The target is a DUF982 domain-containing protein from Hyphomicrobiales.

Target sequence: MWFQPPVSVMTDKPGLSISISSVERAAEQLLTWQESGPKWRLAVAACLDALGGKGTPDQARAAFVDAAKECGMWLGG

Starting nanobody, numbered sequentially along the chain: QLQLVESGGGLVQAGGSMRLSCAASRNIADDLFGWHRQAPGKQRELVAKILLNLTHYADSVKGRFTISRDNTKNTVYLQMNSLKVEDTAVYYCAAFDAYDFREYWGQGTQVTVSS

Predicted starting complex, target first:
């Protein structure tokens, strides 16, 4: 389930970032983060909803951006 | 509420295999599950996570451990192969409900790997 524009996030390697353009990739990325704050929790729920046909990729994207900002991983998008 | 009960731990020789089980008291299809471990004198560390069909592993266990779930039995598993002495720890099952924001933990099961 694709979304636009891509979301850029940091990796564990300094100076290396990745670009996320799908709900599936966003969910994978959420699993790699150690934090479970309120935005992270909403992003997991939004990804589950989108993958289950109860939400949209754009809703999942917006929640994923908020989670990335919450844990300090957001670079753009 | 969600209750988690780990089982399957014990003593095993290095190079051996063991499977841990985590039985949940309710349907778990939408929950994030994880296995964590804590060796004596160390901080608890993530071993593996599963959400739907998506998995994530700590680098120290990749290729040796496999997390899986059986939603019909409300059970999550950790298959541990090629066990090393450094895998000795108490293993904890944890669940996270994304909709109510609660974390649930089992009491842990001891895994001891002897050389």
């Amino acid at each position: 389930m694709w979304f636009q524009p891509p979301v850029s996030v940091m990796t564990d390697k300094p100076g290396l970032s990745i670009s996320i353009s799908s709900v599936e990739r966003a969910a994978e990325q959420l699993l790699t983060w150690q934090e479970s704050g309120p935005k992270w929790r909403l992003a997991v729920a939004a990804c589950l909803d989108a993958l289950g046909g109860k939400g949209t990729p754009d809703q999942a994207r917006a929640a994923f951006v908020d989670a990335a900002k919450e844990c300090g991983m957001w670079l753009g998008g | 509420q969600l209750q988690l009960v780990e089982s399957g731990g014990g003593l095993v020789q290095a190079g051996g295999s063991m499977r841990l089980s985590c039985a949940a008291s309710r349907n778990i299809a939408d929950d994030l599950f994880g296995w964590h471990r804590q060796a004596p004198g160390k901080q608890r560390e993530l071993v593996a996570k599963i959400l739907l069909n998506l998995t994530h592993y700590a680098d120290s266990v990749k290729g040796r451990f496999t997390i899986s779930r059986d939603n019909t039995k409300n059970t999550v598993y950790l298959q541990m192969n090629s066990l090393k002495v450094e895998d000795t720890a108490v293993y904890y099952c944890a669940a996270f409900d994304a909709y109510d924001f609660r974390e649930y933990w089992g009491q842990g099961t001891q895994v001891t790997v002897s050389s």

All structures and binding effects described here come from computation, not measurement.

The first round makes the edit D30→V in the binder's CDR1, which would seem to leave predicted affinity where it was. Aspartate and valine both merely graze target L48, so a hydrophobic side chain probably has little to gain here. The starting design remains the parent, the best design so far and the basis for the next edit.

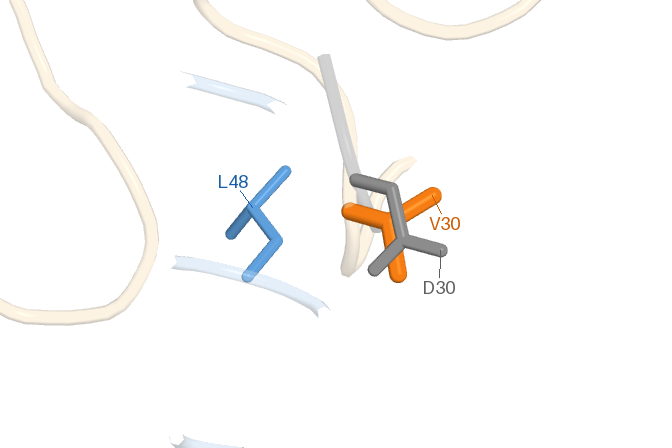
D30→V near target L48, with the old side chain gray, the new one orange and target residues blue. The close-ups each come from a single predicted structure, whose polar contacts are dashed; the text follows the consensus of the predictions, so the two can differ.

With F96→L in CDR3, the modelled association seems to hold. Leucine rests against target W40 and R41 just as phenylalanine does, suggesting that an aliphatic side chain can stand in for the ring in this parent. The edit is not kept.

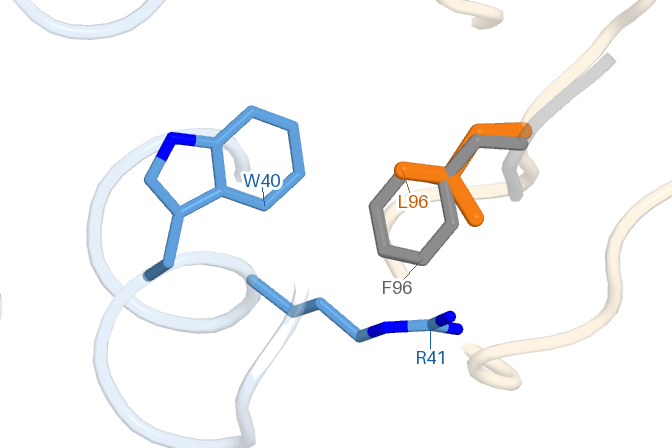
F96→L with target W40 and R41.

With A98→H in place in CDR3, predicted binding is weaker than for the parent. Alanine sits against A45 on a target helix, whereas the histidine variant cannot be placed reliably. A bulky, polar ring may fit poorly there, and alanine stays.

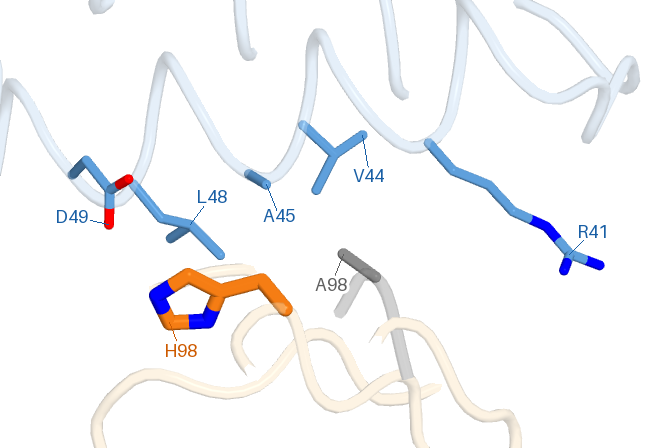
A98→H with target R41, V44, A45, L48 and D49.

Following A98→I, computed binding is essentially unaltered. Isoleucine reaches beyond target A45 to V44 and L48, but binder F101 loses its backbone hydrogen bond to target R41. Gain and loss may cancel, and the parent stands.

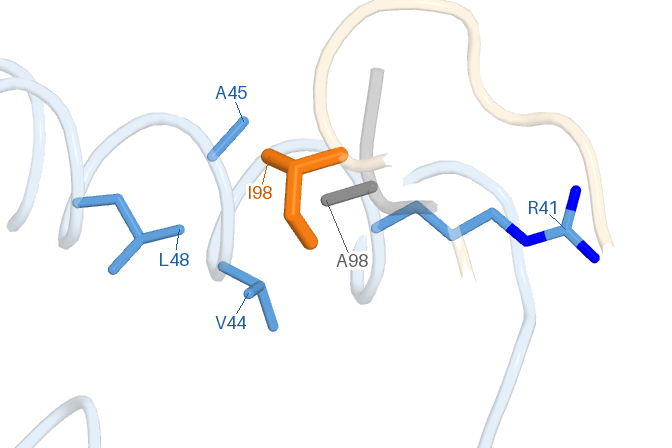
A98→I with target R41, V44, A45 and L48.

Introducing L51→W in CDR2 is predicted to raise binding greatly. Leucine touches target L31, V44 and L48; tryptophan keeps the latter two and exchanges L31 for A27. Binder K49 and H56 now lie against target L31, and binder F96 reaches target V44, although binder Y99 loses its hydrogen bond to target D49. The broad indole ring probably covers this hydrophobic helical surface more fully. This variant becomes the parent.

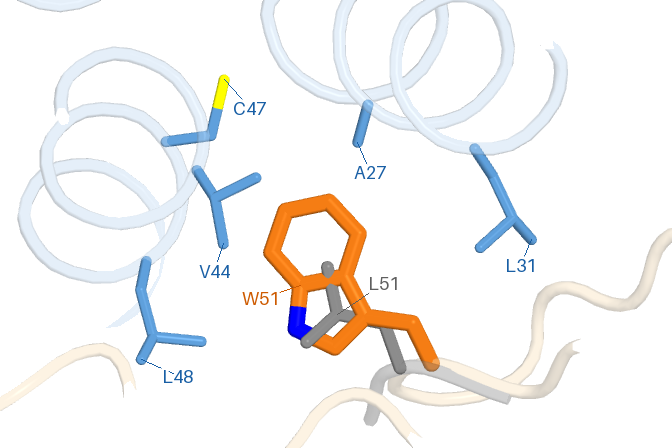
L51→W with target A27, L31, V44, C47 and L48.

For W51→I, the predicted effect on binding is strongly unfavorable. The ring that spans target A27, V44 and L48 is gone, and no dependable binding geometry emerges. Hydrophobic character without the size of tryptophan appears insufficient, so W51 is retained.

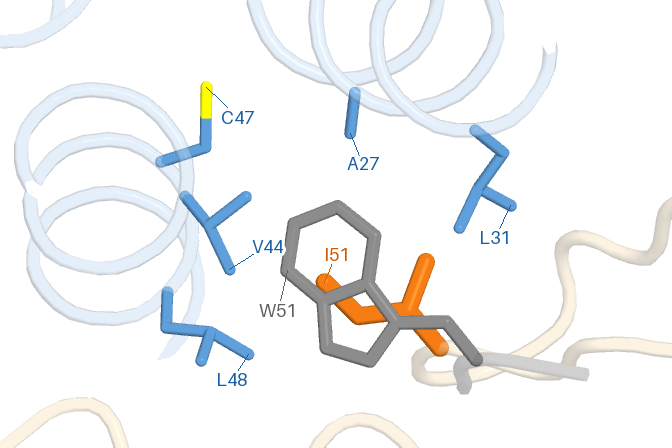
W51→I with target A27, L31, V44, C47 and L48.

It would seem that F101→D in CDR3 leaves predicted affinity higher. Phenylalanine lies against target R41, L42 and A45, with a backbone hydrogen bond to R41. Aspartate trades these for a salt bridge to that arginine, whose positive charge plausibly favors an acidic partner. Binder A98 also gains target V44, while binder Y99 meets target L48 and recovers its hydrogen bond to D49. The new parent carries W51 and D101.

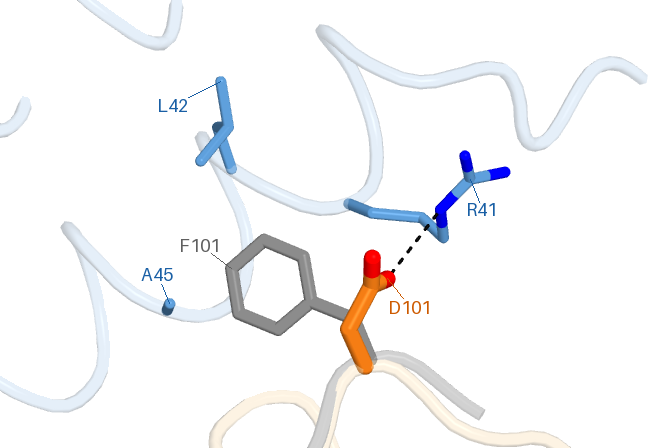
F101→D with target R41, L42 and A45.

With F33→M in CDR1, the computed association seems unchanged. Neither side chain makes lasting contact with the target, which may be why the exchange matters little. The parent keeps F33.

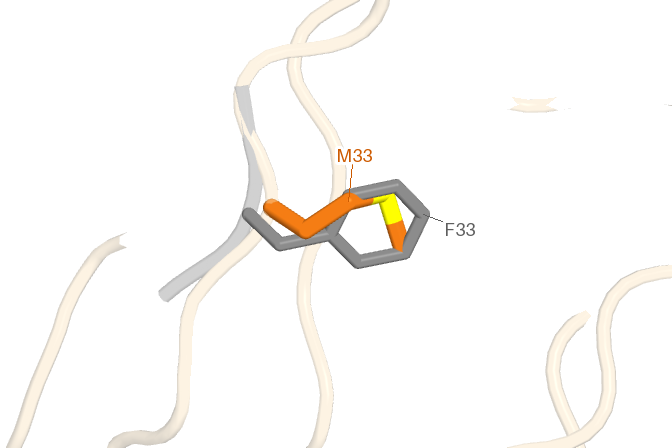
F33→M, with no target residue near enough to be drawn.

With L32→W in CDR1 and A98→Y in CDR3 both in place, predicted binding is far weaker than for the parent. Beforehand, binder L32 touches target L31 and W40, and binder A98 touches target V44 and A45. Neither replacement can be positioned with confidence. The larger rings may crowd the interface, but the round cannot assign blame to either, and both are dropped.

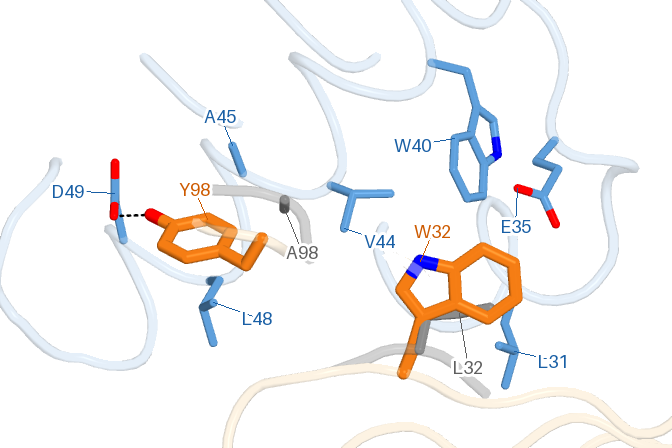
L32→W and A98→Y with target residues including L31, W40, V44 and A45.

Following A98→V, modelled binding is sharply reduced. Valine keeps target V44 and A45 and adds L48, yet binder F96 loses target V44, and binder W51 loses a contact it has in the parent with target L30. The branched side chain may unsettle its neighbors. Since the larger isoleucine is tolerated in the starting design, any such effect seems to depend on the surrounding interface. Alanine is retained.

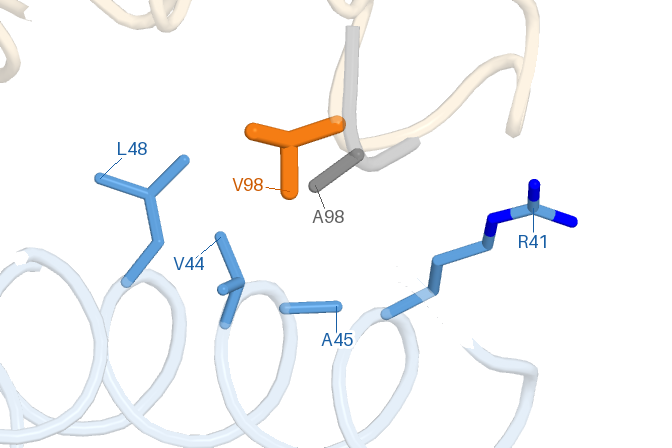
A98→V with target R41, V44, A45 and L48.

Introducing T55→D in CDR2 is expected to leave binding intact. Both residues only brush target L31, and the added carboxylate finds no charged partner on the target. The edit is not carried forward.

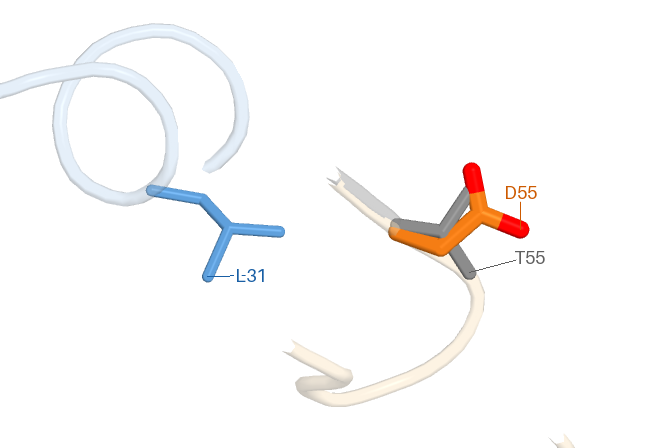
T55→D with target L31.

For F96→S, the computed effect is strongly unfavorable. Phenylalanine lies against target W40, R41 and V44, while serine holds no steady contact. Smaller shifts follow: binder W51 loses target L30, binder L52 gains target L48, and binder Y99 moves its packing from target D49 to A45. The short, polar side chain probably leaves a nonpolar patch uncovered, and the parent stands.

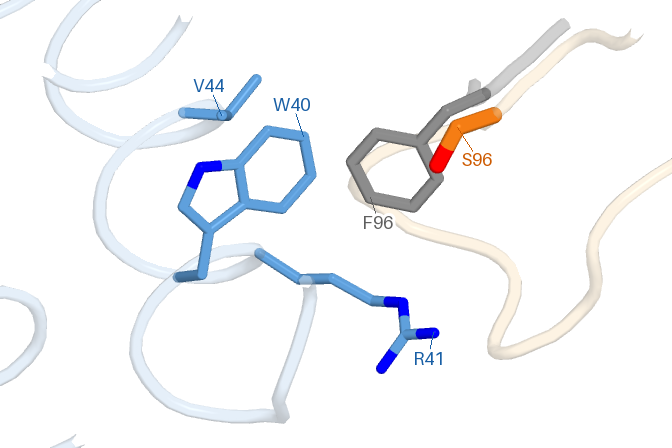
F96→S with target W40, R41 and V44.

It would seem that F96→Y leaves predicted affinity lower. Tyrosine touches the same target residues, W40, R41 and V44, and the only contact lost is the packing of binder Y99 against target D49. The contacts explain little, although the hydroxyl may be costly to bury. Phenylalanine stays.

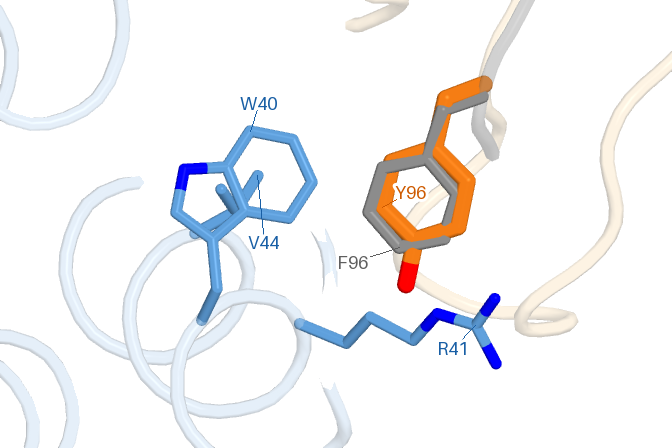
F96→Y with target W40, R41 and V44.

With W51→L and A98→L together, the modelled association seems to deteriorate severely. In the parent, these positions cover target A27, L30, V44, A45 and L48; in the variant, neither leucine has a reliable placement. The result agrees with the earlier preference for tryptophan, but either edit could contribute. Neither is kept.

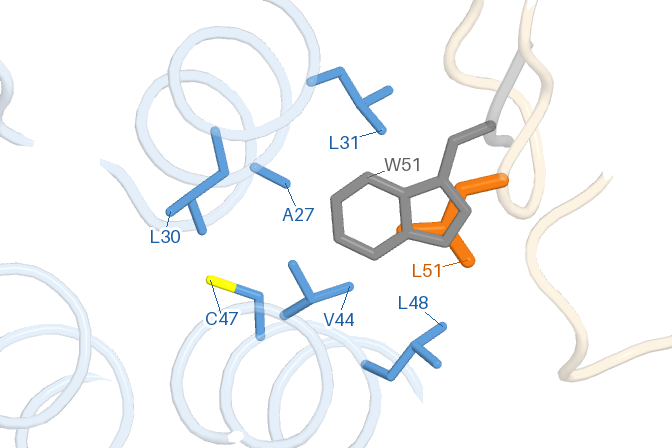
W51→L with target A27, L30, L31, V44, C47 and L48.

With W51→L and L54→F in place in CDR2, predicted binding is much weaker than for the parent. Position 51 gives up target A27, L30, V44 and L48 for L31 alone, while phenylalanine at 54 keeps target A27 and E28 and adds E24. Among other shifts, binder F96 loses target V44, and binder L52 replaces D30 against target L48. Losing the indole is a plausible cause, though the edits are not separated here. Both are discarded.

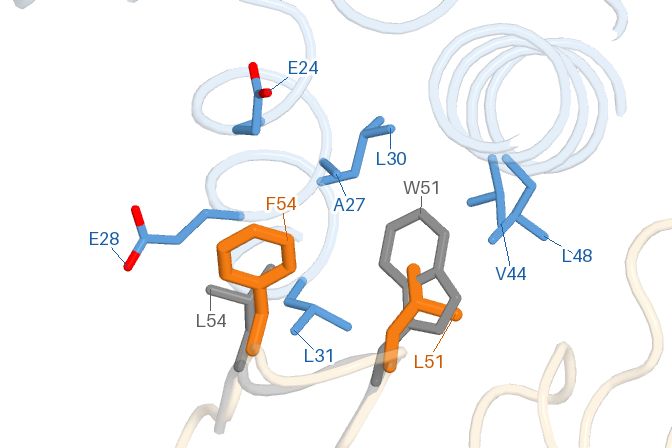
W51→L and L54→F with target E24, A27, E28, L30, L31, V44 and L48.

Following W51→I, now in the parent that carries D101, computed binding is again greatly reduced. Tryptophan's contacts with target A27, L30, V44 and L48 give way to an uncertain pose. Aspartate at 101 apparently cannot make up for the missing ring, and W51 stays.

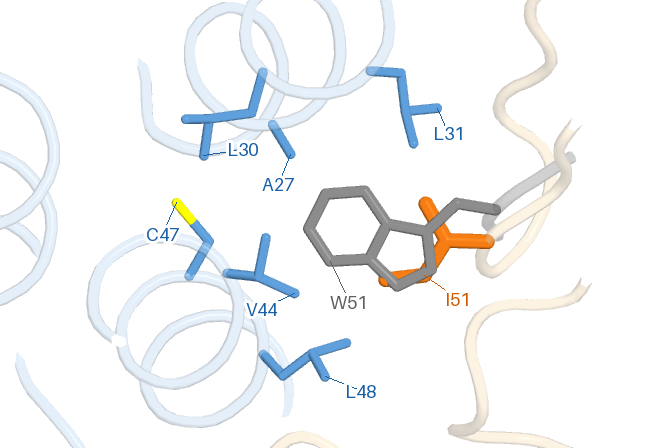
W51→I with target A27, L30, L31, V44, C47 and L48.

Introducing F33→M in CDR1 together with E103→D in CDR3 is predicted to raise binding. Position 33 still makes no lasting target contact. Nor does glutamate at 103, but the shorter aspartate forms a salt bridge with target R41, and binder D101 gains a backbone hydrogen bond to the same arginine. Because F33→M alone is neutral in this parent, E103→D is the likelier source of the gain, although a joint effect remains possible. Both edits are kept.

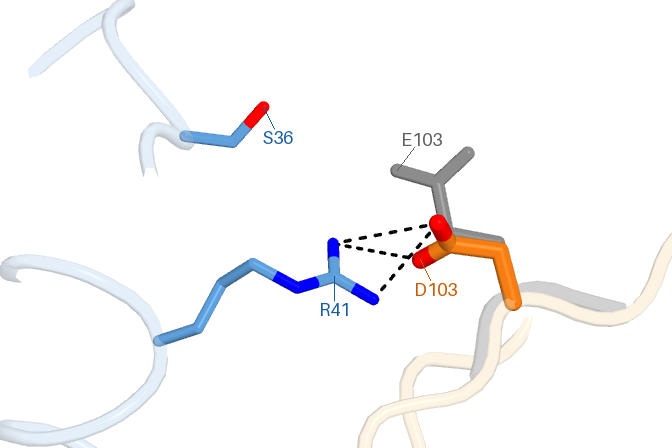
E103→D with target S36 and R41.

The best design of the series carries F33→M, L51→W, F101→D and E103→D. It has a confidently modelled interface and is predicted to bind far better than the start.

Final sequence: QLQLVESGGGLVQAGGSMRLSCAASRNIADDLMGWHRQAPGKQRELVAKIWLNLTHYADSVKGRFTISRDNTKNTVYLQMNSLKVEDTAVYYCAAFDAYDDRDYWGQGTQVTVSS

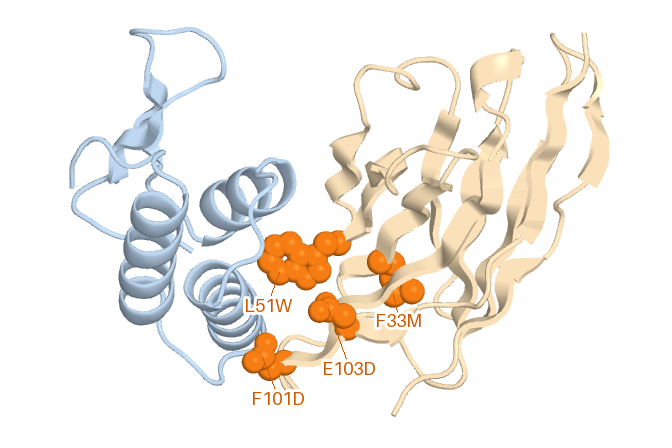
The whole final complex, with the target pale blue, the binder pale orange and side chains that differ from the start as orange spheres.

The predictions favor a binder that covers the target's hydrophobic helical surface and offers negative charge to its R41. The clearest preference is for tryptophan at binder position 51, spanning target A27, L30, V44 and L48. Position 96 calls for a sizeable nonpolar side chain against target W40 and R41: phenylalanine serves, as does leucine in the starting design. Aspartates at 101 and 103 pair with target R41, and alanine is the safest choice at 98. Around this core, binder K49 forms hydrogen bonds to the backbone of target L31 and W33, and binder Y99 forms one to target D49, though neither position is varied.

The predictions argue against smaller aliphatic residues at 51, hydroxyl-bearing residues at 96, and extra bulk at 98, which is neutral at best. They show no benefit from the single edits at 30, 33 and 55, where the side chains have little or no contact with the target.